# Nanobody edits at the interface with a guanylate kinase-like domain

The target was a guanylate kinase-like domain-containing protein from Actinomycetota.

Target sequence: MKLLVIIGPSGSGKSAAMRELQARGRIAVTPSWTTRPRRADESEATVEHRFVDDAEFDRLLNEGFFLQTISLFGHRYGMPPVEQPSGGVIPTIMMRAPRLNLVDEHYPEHVVYQIEAPFEEARARILAAGGIAEDDIRVTGWKEERALGEQLADRVIKATGSGPRLIEIIERALSEDFGSERGSP

Starting nanobody, numbered sequentially along the chain: QVQLVETGGGLVQAGGSLRLSCAASGNSKYIVTMGWFRQAPGKQRELVAAISLIGDTKYADSVKGRFTISRDNTKGSVYLQMNSLKPEDTAVYYCAASDTLSNFENMSYWGRGTQVTVSS

All structures were computed, and effects on binding were inferred from those models rather than measured.

## The three CDR loops

The first mutant combined K to M at position 29 with L to R at position 101, and the modelled interface deteriorated sharply. In CDR1, binder K29 had formed a salt bridge with target D104 and rested on L152. In CDR3, binder L101 had lain against target P98, E144 and E145. The mutant could not be placed reliably. Methionine cannot form a salt bridge, and arginine is costly to bury, so either edit may have been responsible.

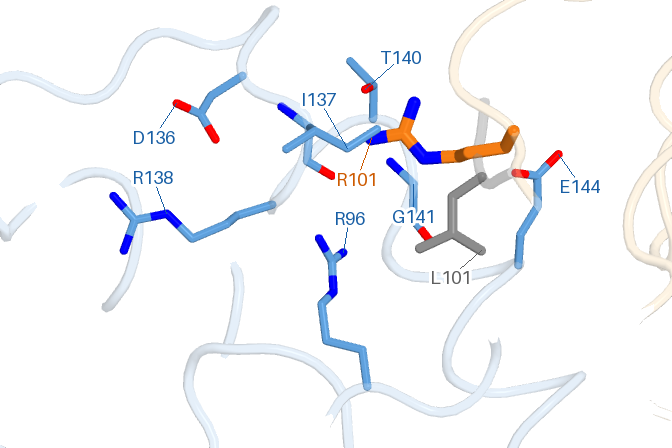
L to R at position 101, overlaid on the parent pose near target I137, G141 and E144, with the old side chain gray, the new one orange and target residues blue. Here and below, any dashes link polar atoms that lie close in one sampled model; the text goes by what most predictions agree on, which may be fewer bonds.

S to N at position 52, with D to E at position 99, was predicted to be highly damaging. Binder S52 in CDR2 had sat against target E144, while binder D99 in CDR3 had paired with target R99. Both replacements are longer and might have strained those contacts, but the binding geometry was too uncertain to tell.

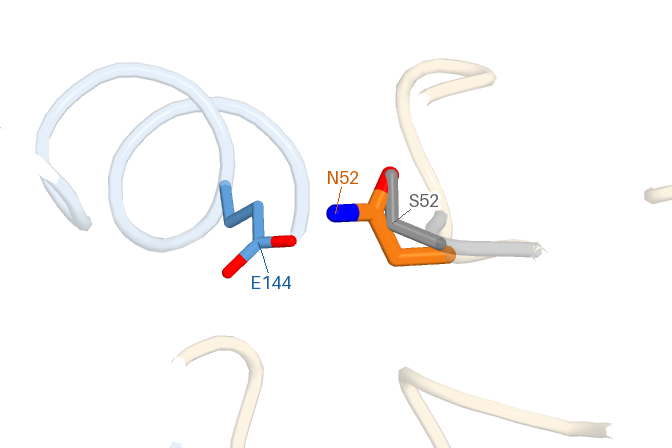
S to N at position 52, overlaid on the parent pose beside target E144.

Predicted affinity fell steeply with N to D at position 27 and L to A at position 101. Binder N27 in CDR1 had only grazed target N101, whereas alanine removed most of the side chain that had met target P98, E144 and E145. Lost packing is a plausible cause, although no dependable complex emerged and the added charge may also have mattered.

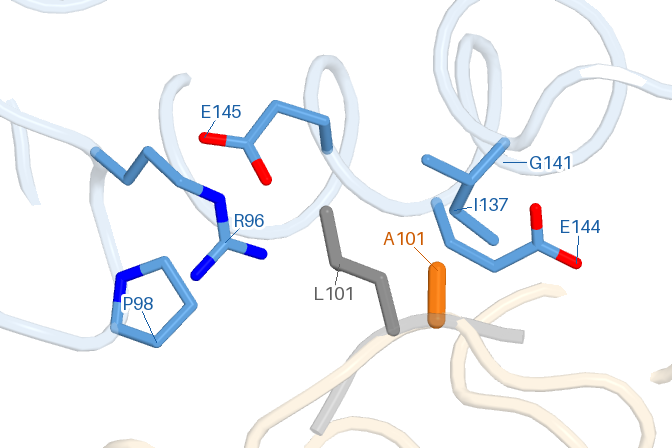
L to A at position 101, with target P98, E144 and E145.

The mutant with Y to W at position 30 and L to M at position 101 was predicted to be strongly deleterious. Binder Y30 in CDR1 had nestled against target L100, N101 and L152 and hydrogen-bonded to D104. Its new orientation was uncertain, as was that of the whole binder. Both edits preserved hydrophobic character, suggesting that shape or the tyrosine hydroxyl also counted.

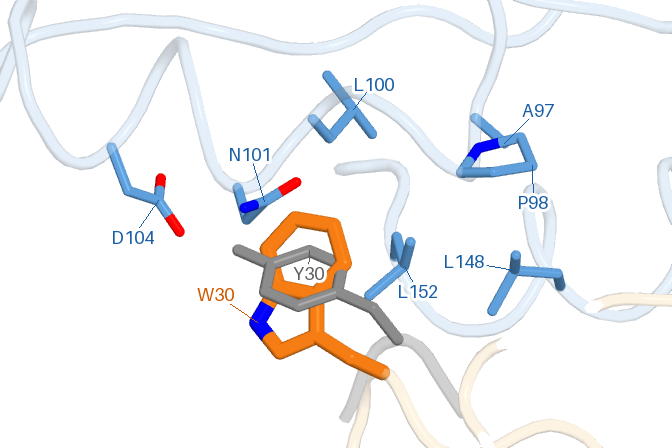
Y to W at position 30, with target L100, N101, D104 and L152.

## The helix around target E144

With V to I at position 32 and D to R at position 56, the modelled interface improved. Binder V32 in CDR1 had contacted target E144, and the larger isoleucine also reached P98 and L148. In CDR2, binder D56 had placed a negative charge close to target E144. Arginine replaced that repulsion with a salt bridge and hydrogen-bonded to the backbone of target T140. These gains apparently outweighed losses in CDR3, where L101 left target P98 and E144, and the S102 backbone lost its hydrogen bond to E144. Both edits entered the parent sequence.

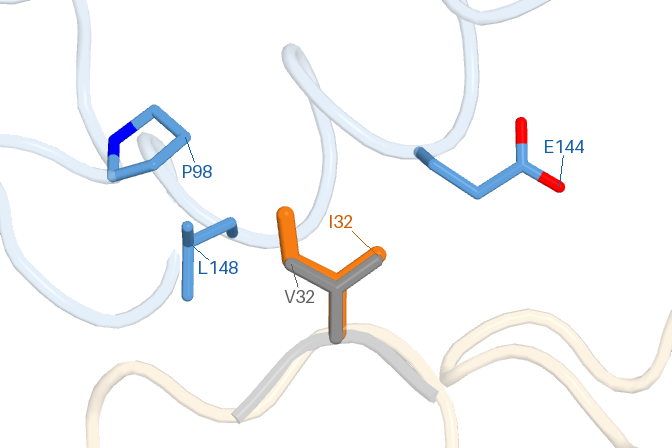
V to I at position 32, with target P98, E144 and L148.

R to Y at position 56, together with T to I at position 100, lowered predicted affinity substantially. Tyrosine barely reached target E144, giving up the salt bridge and the bond to T140. Binder T100 in CDR3 had brushed target R99, and isoleucine added only a glancing contact with F73. The backbones of binder L53 and I54 gained hydrogen bonds to target E144, but S52 lost contact with it. Removing the charge pair was the likeliest cost.

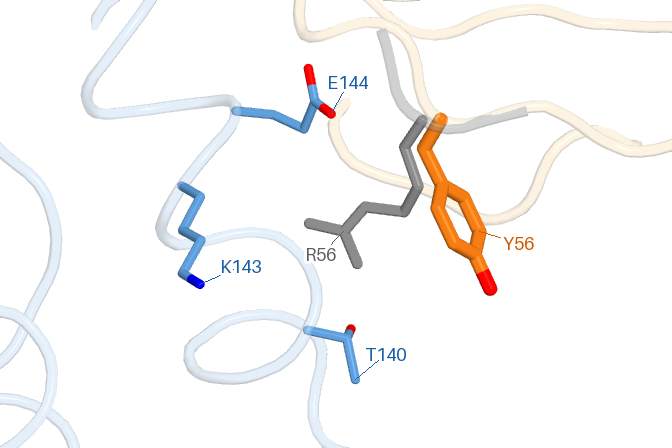
R to Y at position 56, with target T140, K143 and E144.

Pairing I to A at position 54 with S to G at position 102 was predicted to be beneficial. In CDR2, alanine kept the contacts that isoleucine had made with target K143 and E144. In CDR3, glycine skimmed target I137, as serine had. Elsewhere, binder Y30 gained a hydrogen bond to the backbone of target N101, and binder L101 returned to P98 and E144. Binder I32 left target P98, and binder D99 lost its salt bridge to target R99. The smaller side chains may have let the loops settle differently, and both were carried forward.

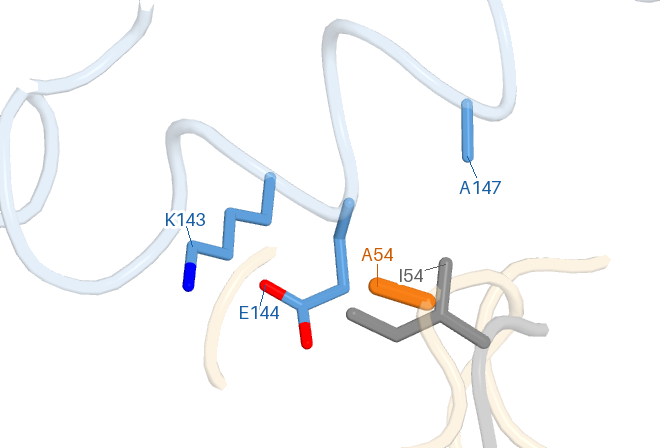
I to A at position 54, with target K143, E144 and A147.

The modelled interface deteriorated markedly after S to K at position 52 and R to T at position 56. In the parent sequence, binder S52 now hydrogen-bonded to target E144. Lysine touched that glutamate but made neither a hydrogen bond nor a salt bridge. Threonine scarcely met E144 and lost the bond to target T140. A nearby positive charge thus seemed insufficient without suitable geometry.

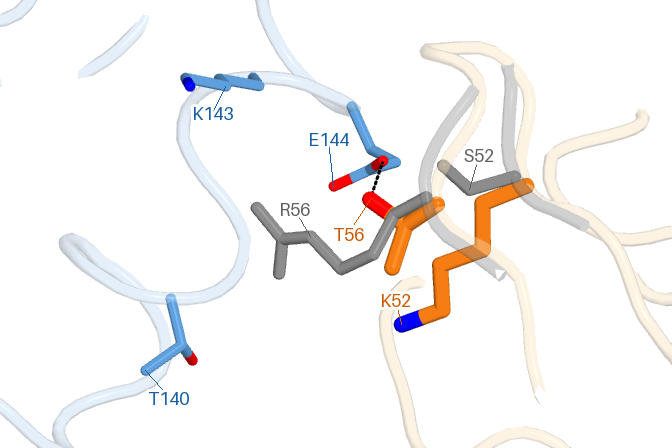
R to T at position 56 and S to K at position 52, with target T140, K143 and E144.

## The surface between target D104 and K143

A mutant carrying Y to N at position 30 and A to W at position 54 showed a large fall in predicted affinity, and its placement was unreliable. Asparagine removed the ring that had covered target L100, N101 and L152, and was probably too short to reach D104. Tryptophan may have crowded target K143 and E144, where alanine had sufficed.

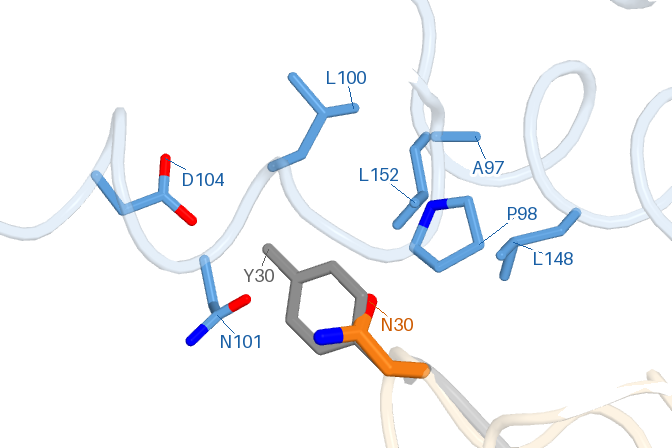
Y to N at position 30, overlaid on the parent pose near target L100, N101, D104 and L152.

K to M at position 29, this time with A to Y at position 54, was predicted to be severely damaging. No trustworthy arrangement of the complex was found. The edits again removed the charge facing target D104 and put a ring beside target K143 and E144, and their effects could not be separated.

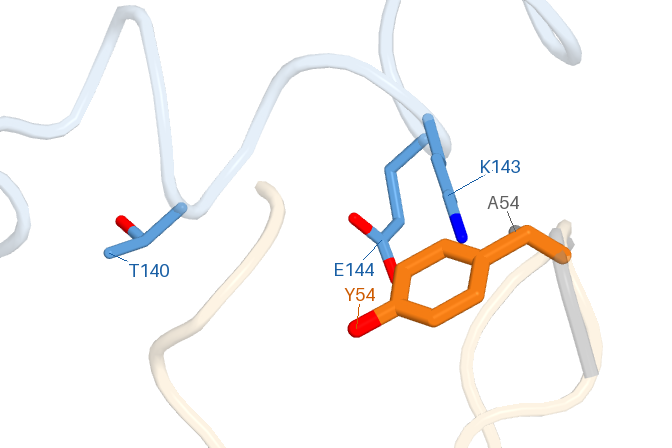
A to Y at position 54, overlaid on the parent pose near target T140, K143 and E144.

K to R at position 29 and L to I at position 53 were together predicted to be advantageous. Binder R29 preserved the salt bridge with target D104 and the contact with L152, while its backbone gained a hydrogen bond to Q151. In CDR2, isoleucine retained leucine's contacts with target A147 and L148 and also met E144. These conservative edits appeared to refine the fit while preserving its chemistry, and both joined the parent sequence.

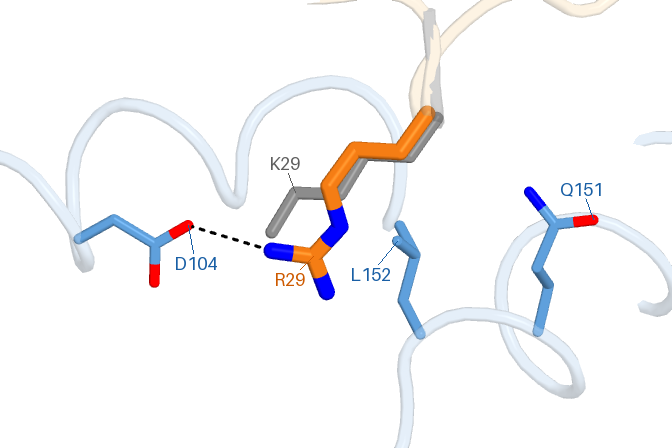
K to R at position 29, with target D104, Q151 and L152.

Predicted affinity dropped heavily with I to R at position 32 and A to R at position 54, leaving the docking uncertain. Both positions had bordered target E144, which might seem to invite arginine. However, binder I32 had also touched the hydrophobic target L148, and binder A54 the positive target K143. Bulk, buried charge or repulsion could have outweighed any attraction.

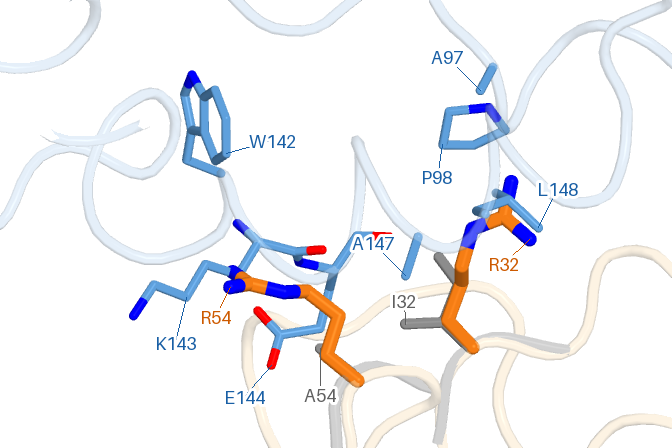
A to R at position 54 and I to R at position 32, overlaid on the parent pose near target K143, E144 and L148.

The combination of Y to F at position 30 and S to A at position 52 was predicted to be very deleterious. Each edit removed only a hydroxyl. Binder F30 still lay against target L100, N101 and L152, but lost the hydrogen bonds to D104 and the N101 backbone. Binder A52 still touched target E144 without bonding to it, and binder R56 lost its bond to target T140. Since the packing survived, the polar interactions were probably what mattered.

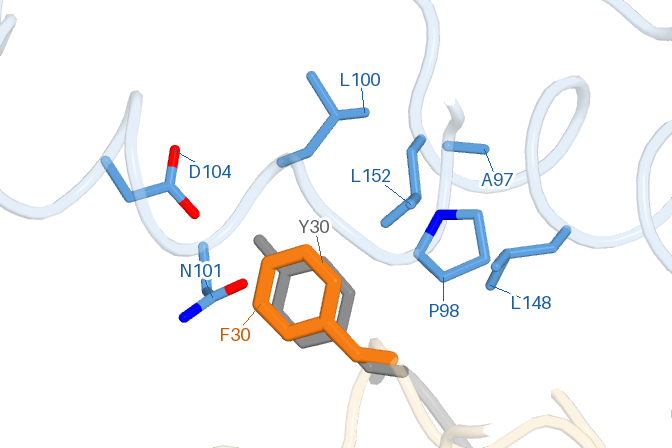
Y to F at position 30, with target L100, N101, D104 and L152.

## CDR2 and CDR3 beside target T140 and G141

For S to G at position 52 with R to F at position 56, the modelled interface deteriorated greatly. Glycine lost the hydrogen bond to target E144 and most of the contact. Phenylalanine leaned on target T140 and K143 in place of arginine's hydrogen bond and salt bridge. The backbone of binder G102 gained a bond to target E144, while binder L101 left I137. The new contacts seemingly could not replace the side-chain bonds to the glutamate.

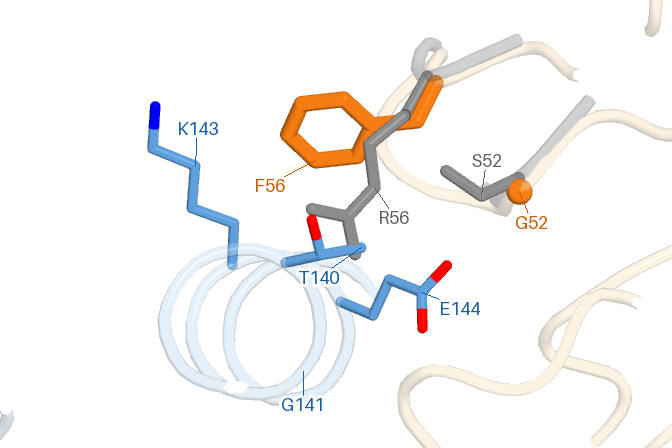
R to F at position 56 and S to G at position 52, with target T140, K143 and E144.

I to L at position 53, combined with G to Y at position 102, caused a pronounced fall in predicted affinity. Leucine stayed on target A147 and L148, and packing against E144 gave way to backbone hydrogen bonds from binder positions 53 and 54. Binder Y102 reached target I137 and G141 and bonded to the G141 backbone. However, binder I32 lost contact with target E144, and R56 lost its bond to T140. The contacts did not readily explain so large an effect, though the tyrosine may have shifted the binder.

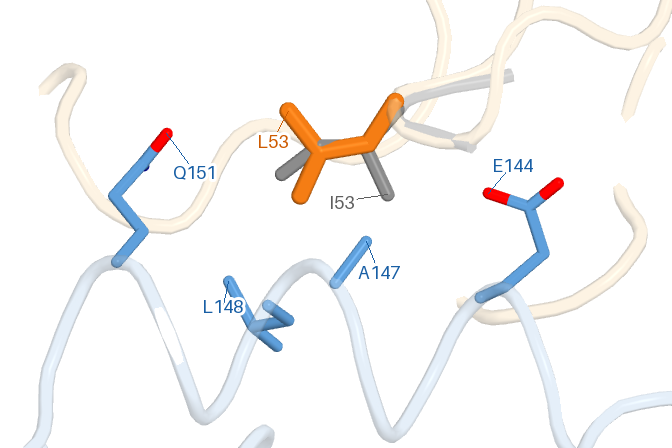
I to L at position 53, with target E144, A147, L148 and Q151.

## The interface as a whole

The best design carried R29, I32, I53, A54, R56 and G102. Its complex was predicted with confidence, and its modelled interface was greatly improved over the start.

Final sequence: QVQLVETGGGLVQAGGSLRLSCAASGNSRYIITMGWFRQAPGKQRELVAAISIAGRTKYADSVKGRFTISRDNTKGSVYLQMNSLKPEDTAVYYCAASDTLGNFENMSYWGRGTQVTVSS

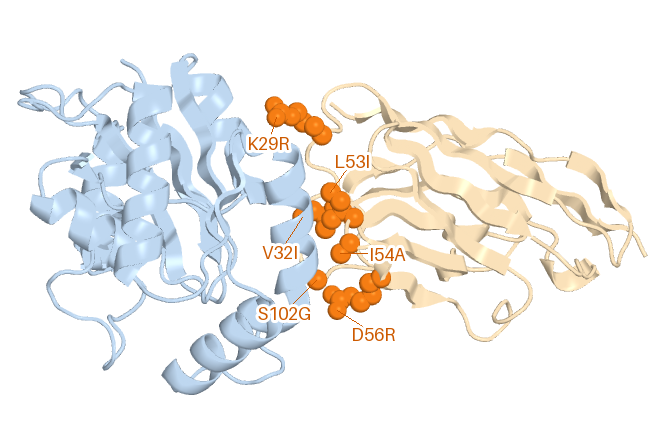
The final complex, with the target pale blue, the binder pale orange and side chains differing from the start as orange spheres.

Because edits came in pairs, preferences at single positions remain inferences. The predictions favor a binder anchored on two acidic target residues. At D104, they favor a positive side chain at binder position 29, with arginine in the best design, and a tyrosine at 30 whose ring covers target L100, N101 and L152. At E144, they favor serine at binder position 52 and arginine at 56, which also reaches the T140 backbone.

Around these polar contacts, the models favor isoleucines at binder positions 32 and 53 against target L148, leucine at 101 against target P98, I137, E144 and E145, and small residues at 54 and 102. They argue against removing the charges at 29 and 56 or the hydroxyls at 30 and 52, placing an acid near target E144, putting arginine at 32, 54 or 101, and adding aromatic rings at 54 or 102.